The target is an endonuclease domain-containing protein from a Saprospiraceae bacterium.

Target sequence: MEEEKPNMHRNASGQIFRNAIELRKNLTKAEEKIWQEILYKRPLGYKFRFQHPFFIYILDFYCHKLRLAIEIDGSIHDEPDQKIYDVERDNLLMEEGLKVIRIRNESVLLHFDDVQDLIIKVIKERELEII

Starting binder sequence: MMTRRERRRARLERRLANARQNVRILRMLIAHGRRQGARGSRSERQQLELDKMFLIDYQAEARSLVRQLRELAQ

All structures here are predictions, and the binding outcomes come from scoring their interfaces rather than from measurement.

## D51Q

The binder's D51, on helix 2, forms salt bridges with target R24 and R49. What happens when it becomes glutamine?

Result: Predicted affinity falls, and the variant cannot be placed reliably on the target. Glutamine is polar but neutral, so it probably cannot replace a negative charge between two arginines.

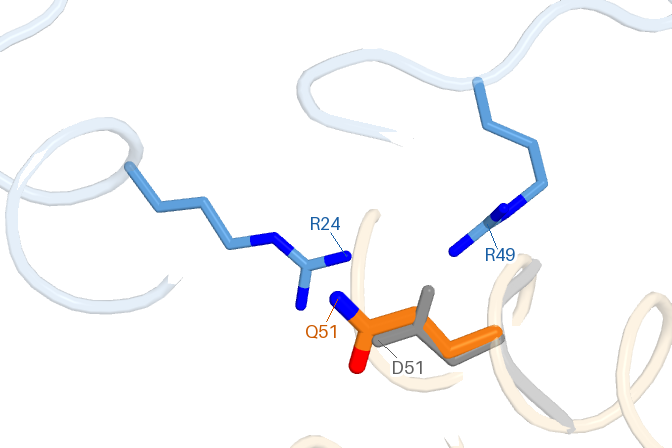
D51Q laid onto the earlier pose near target R24 and R49, with the old side chain gray, the new one orange and target residues blue. The close-ups each come from a single predicted structure, whose polar contacts are dashed; a bond that most other predictions lack is treated as absent in the text.

## Q46Y

On helix 2, the binder's Q46 hydrogen-bonds to target W35 and Q36 and rests against Y40. How does Q46Y fare?

Result: The variant is a poorer predicted binder, with an uncertain binding position. A rigid ring likely cannot reproduce the hydrogen bonds of the flexible amide.

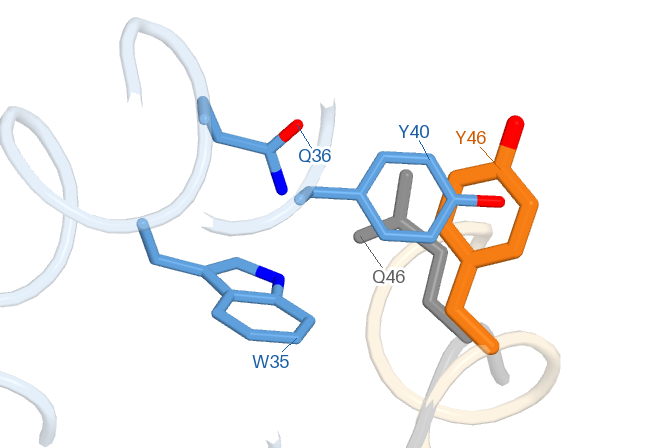
Q46Y laid onto the earlier pose beside target W35, Q36 and Y40.

## D57H

The binder's D57, on helix 2, only grazes target H64. What does D57H do?

Result: It ranks lower, and no dependable complex emerges. So faint a contact explains little, though losing an acid near the target's basic residues may matter.

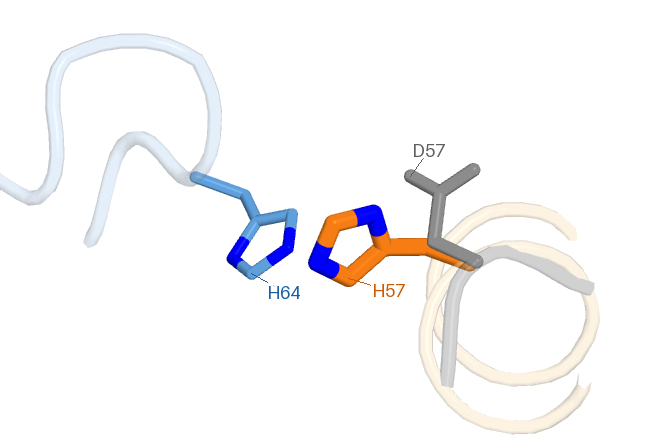
D57H laid onto the earlier pose near target H64.

## E44R

The binder's E44, also on helix 2, lies just within reach of target R24, K25 and F50. What follows from reversing its charge with E44R?

Result: Predicted affinity is lower, and the placement becomes doubtful. The target's R24 and K25 plausibly repel the added positive charge.

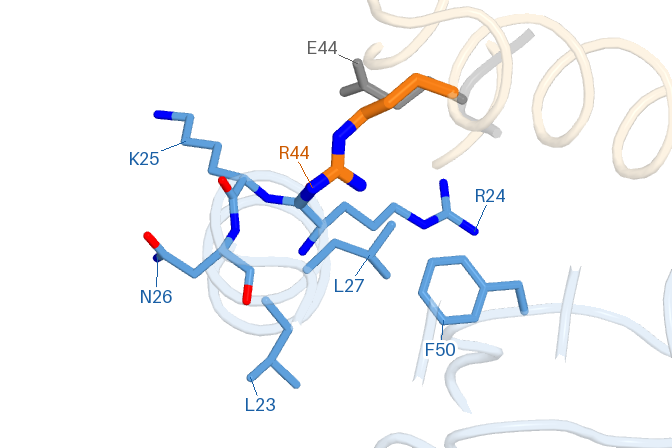
E44R with target R24, K25, L27 and F50.

## N18H

On helix 1, the binder's N18 touches target F55 and hydrogen-bonds to E96. How does histidine compare?

Result: Predicted affinity rises, and N18H enters the working design. H18 gives up the hydrogen bond but lies against both target F54 and F55, suggesting that a ring suits this aromatic patch. Binder I25 also picks up target F17, and binder L50 reaches target K47.

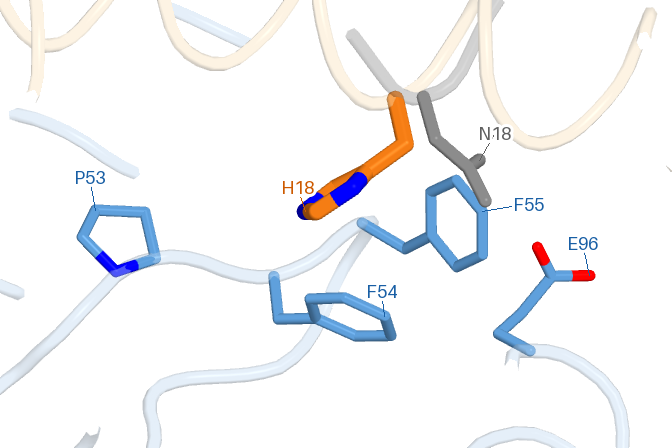
N18H with target P53, F54, F55 and E96.

## N22Q

One turn along, the binder's N22 brushes target H52, P53 and F54. What does the longer amide of N22Q bring?

Result: The variant is superior by the score and becomes the working design. Q22 hydrogen-bonds to target R49 and the backbone of P53, and leans on H52. The extra reach probably outweighs some lost contacts, including those of binder H18 and Q21 with target F55.

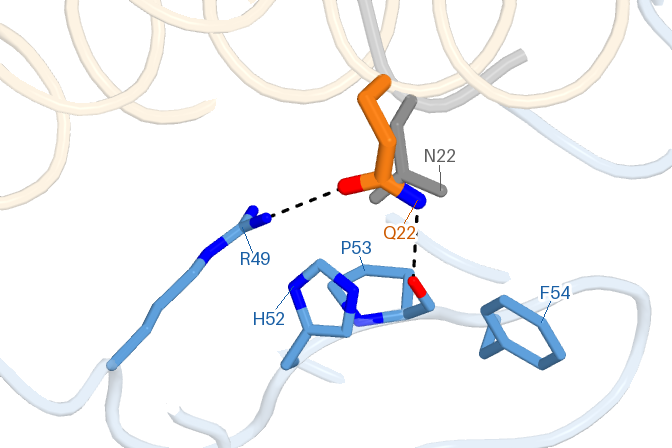
N22Q with target R49, H52, P53 and F54.

## L29A

The binder's L29, on helix 1, sits against target F17 and R24. What is the effect of shortening it with L29A?

Result: Predicted affinity falls sharply, and the model cannot settle on a complex. In this sequence, the leucine's nonpolar contact seems hard to spare.

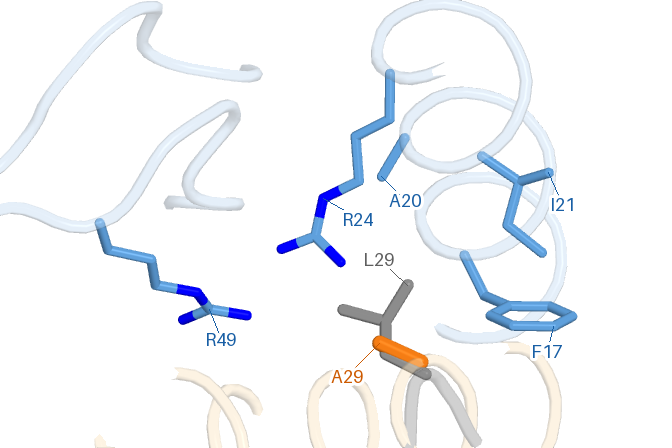
L29A laid onto the earlier pose near target F17, A20, I21, R24 and R49.

## L29A, M53E and L65Y

Binder L29 touches target F17 and R24. On helix 2, binder M53 lies against target R42 and K47, while binder L65 has no consistent partner. What happens when L29A, M53E and L65Y come together?

Result: This is a better predicted binder, and all three replacements are carried forward. A29 still touches target F17, E53 forms salt bridges with target R42 and K47, and Y65 skims target R67. Binder Q22 lets go of target R49 and H52.

The new salt bridges are a plausible source of the gain, but neither M53E nor L65Y is tested alone. Given the large loss from L29A by itself, its effect appears to depend on the rest of the sequence.

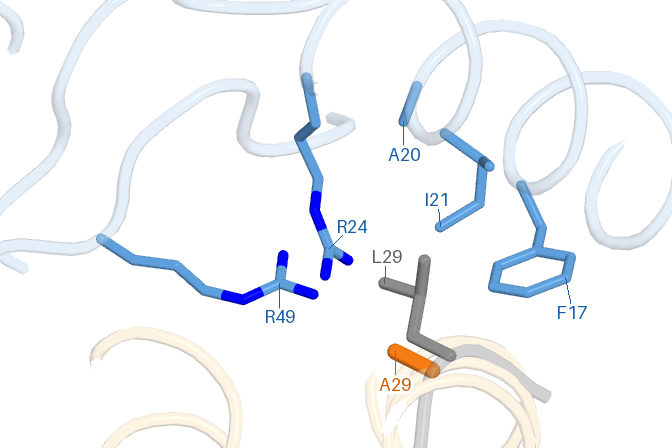
L29A in the triple variant, with target F17, A20, I21, R24 and R49.

## R15H

The binder's R15, on helix 1, makes no lasting contact with the target. Does R15H make a difference?

Result: Predicted affinity is essentially unchanged, and the working design keeps arginine. H15 finds no partner either, which likely explains the tolerance.

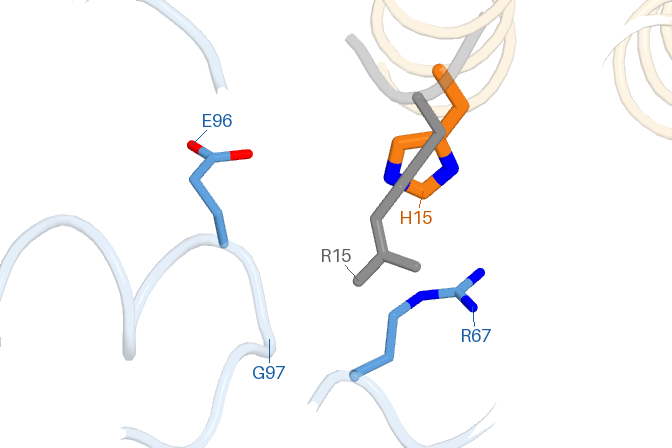
R15H with target R67, E96 and G97.

## F54Y

The binder's F54, on helix 2, nestles among target K47, F48, R49 and H64. What does the added hydroxyl of F54Y do?

Result: The variant ranks about level, so phenylalanine stays. Y54 hydrogen-bonds to the target backbone at K47, Y62 and H64, while its own contact with F48 and that of binder L26 with target R49 disappear. The new bonds may only offset these losses and the cost of taking a hydroxyl out of water.

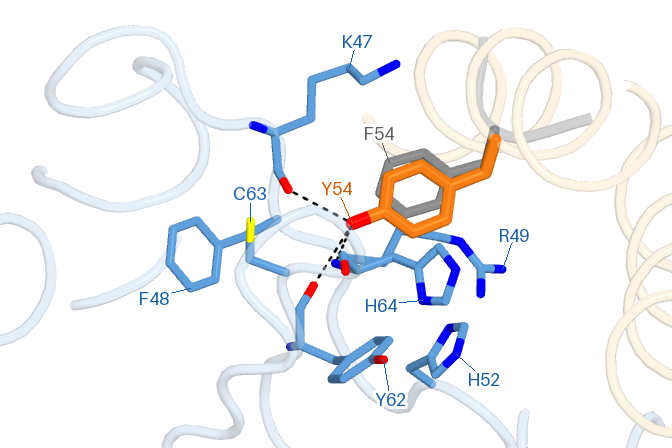
F54Y with target K47, F48, R49, H52, Y62 and H64.

## D51W

In the working design, binder D51 pairs with target R49. How does D51W perform?

Result: It is far inferior by the score, with no trustworthy placement. Tryptophan removes the charge, as glutamine does, and adds bulk. Both outcomes point to a need for an acid here.

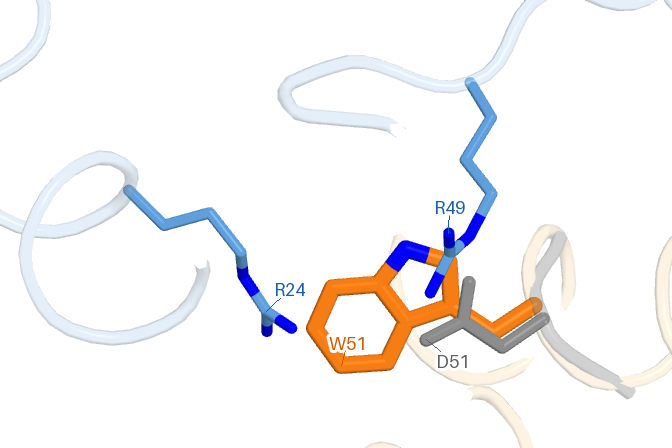
D51W laid onto the earlier pose near target R24 and R49.

## E53Y

The binder's E53 forms salt bridges with target R42 and K47. What happens with E53Y?

Result: Predicted affinity is much lower, and the binding position is unresolved. Tyrosine cannot supply either salt bridge. Since earlier designs manage with methionine here, the rigid ring may also fit badly.

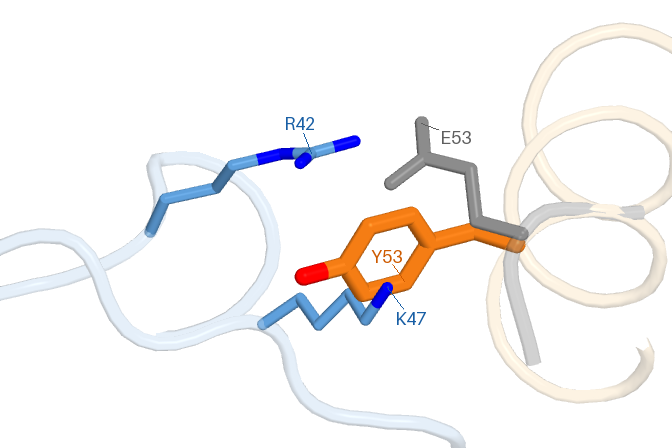
E53Y laid onto the earlier pose near target R42 and K47.

## R15E, Q22Y and D51Q

Binder R15 has no regular partner, binder Q22 hydrogen-bonds to the backbone of target P53, and binder D51 pairs with target R49. How does the combination of R15E, Q22Y and D51Q do?

Result: The variant ranks far lower and yields no reliable complex. D51Q is a likely contributor, since it hurts on its own in the starting design, but the shares of the three replacements cannot be separated.

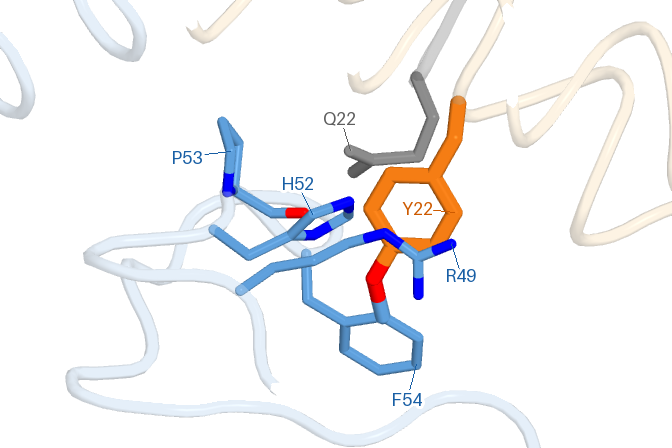
Q22Y in the triple variant, with target R49, H52, P53 and F54.

## A29M, F54Y and E61D

Binder A29 touches target F17, and binder F54 meets target K47, F48, R49 and H64. Farther along helix 2, binder E61 hydrogen-bonds to target H64 and forms a salt bridge with R67. What do A29M, F54Y and E61D do together?

Result: Predicted affinity drops steeply. M29 keeps the contact with target F17, and Y54 stays against target K47 and R49, but D61 loses both partners. F54Y alone is neutral, so the shorter reach of aspartate is a reasonable suspect, although A29M or the combination could also be responsible.

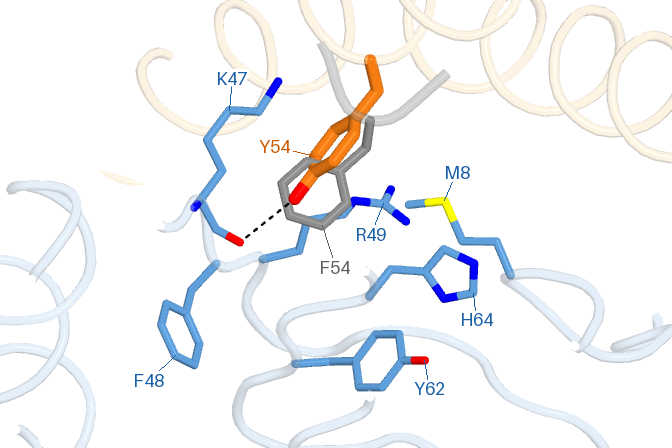
F54Y in the triple variant, with target M8, K47, F48, R49, Y62 and H64.

## L48H

The binder's L48, on helix 2, makes no sustained contact with the target. What comes of L48H?

Result: The variant ranks higher, and L48H joins the working design. H48 has no target partner either, and binder Y58 loses its packing against target H52. The contacts do not explain this gain.

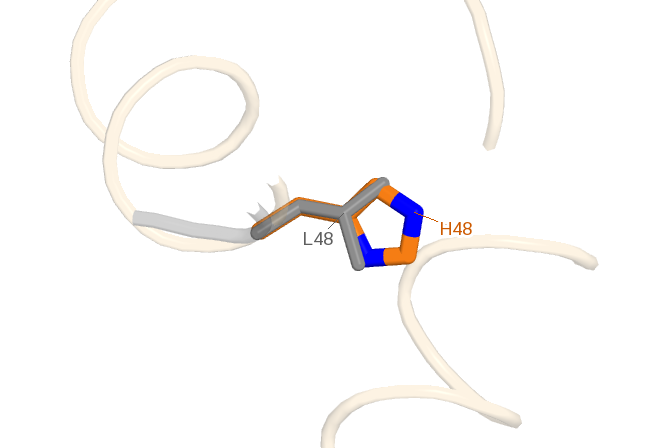
L48H, with no target residue close enough to be drawn.

## L50A

The binder's L50, on helix 2, lies against target W35 and Y40. How does the smaller side chain of L50A fare?

Result: Predicted affinity falls. A50 leaves both rings and only brushes target F48. Binder Q46 and F54 gain contacts, but these apparently do not make up for uncovering the aromatic patch.

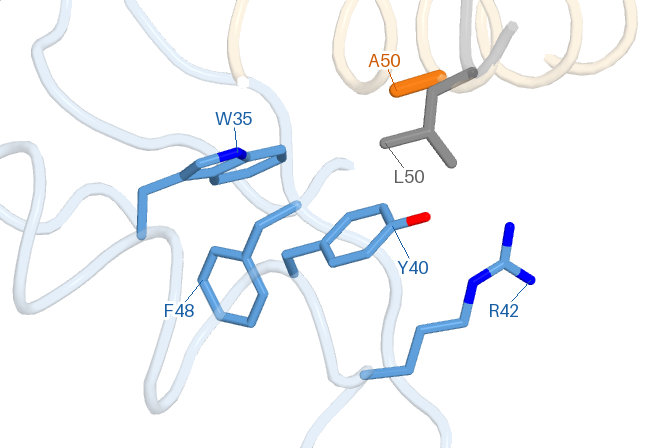
L50A with target W35, Y40, R42 and F48.

## Q46W

Binder Q46 still hydrogen-bonds to target W35 and Q36 and touches Y40. What does Q46W do there?

Result: It makes a much poorer predicted binder. W46 touches all three residues but forms neither hydrogen bond. The bonds from binder R42 to target Q36 and from binder S43 to target E32 also vanish. Together with Q46Y, this suggests that large rings disrupt a polar network here.

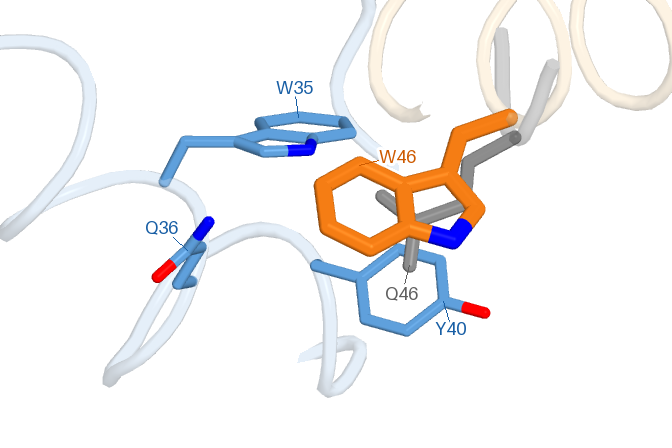
Q46W with target W35, Q36 and Y40.

## L50I

Binder L50 covers target W35 and Y40. How does L50I, which keeps the size but moves the branch, compare?

Result: Predicted affinity is higher, and the replacement is kept. I50 holds both rings and adds target R49, while binder F54 gains contacts with target H52, Y62 and H64. Alanine also brings binder F54 new contacts yet ranks lower, so keeping the rings covered probably matters too.

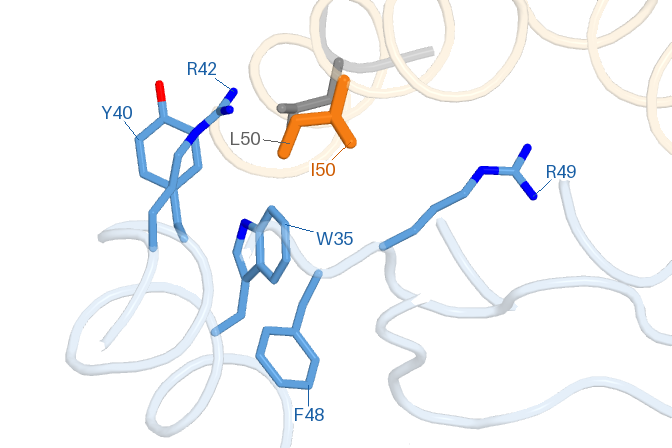
L50I with target W35, Y40, R42, F48 and R49.

## The resulting design

The best design carries N18H, N22Q, L29A, L48H, L50I, M53E and L65Y. It ranks far above the starting design, and its interface is predicted with confidence.

Final binder sequence: MMTRRERRRARLERRLAHARQQVRILRMAIAHGRRQGARGSRSERQQHEIDKEFLIDYQAEARSYVRQLRELAQ

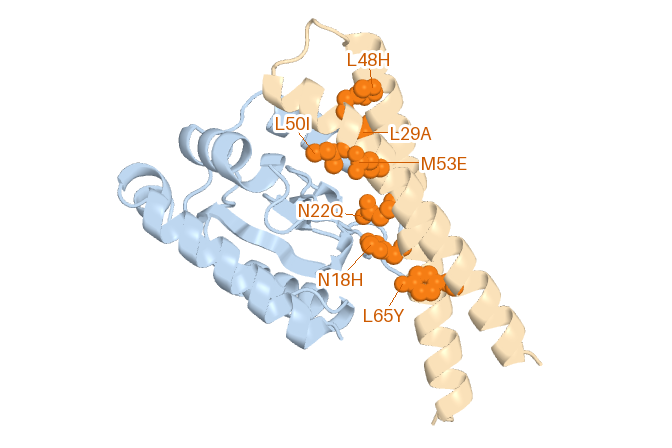
The whole final complex, with the target pale blue, the binder pale orange and the side chains that differ from the start as orange spheres.

## What this target wants from a binder

The predictions favor acids along helix 2, facing the target's basic residues. Binder D51 pairs with target R24 and R49, binder E53 with target R42 and K47, binder D57 with target K47, and binder E61 with target R67. The evidence is most direct at binder positions 51 and 53.

Among these charges, the models favor a branched nonpolar side chain at binder position 50, preferably isoleucine, over target W35 and Y40. Either phenylalanine or tyrosine serves at binder position 54. Glutamine suits binder position 46, where it shares a hydrogen-bond network around target E32, W35 and Q36 with binder R42 and S43.

On helix 1, the predictions favor histidine at position 18 against target F54 and F55, and glutamine at position 22 reaching the backbone of target P53. Binder M28, A29 and H32 cover target F17, though alanine at 29 is tolerated only alongside other replacements.

The predictions argue against neutral replacements for binder D51, histidine at 57, arginine at 44, large rings at 46 or 53, and alanine at 50. Shortening binder E61 is also suspect, although it is never tested alone.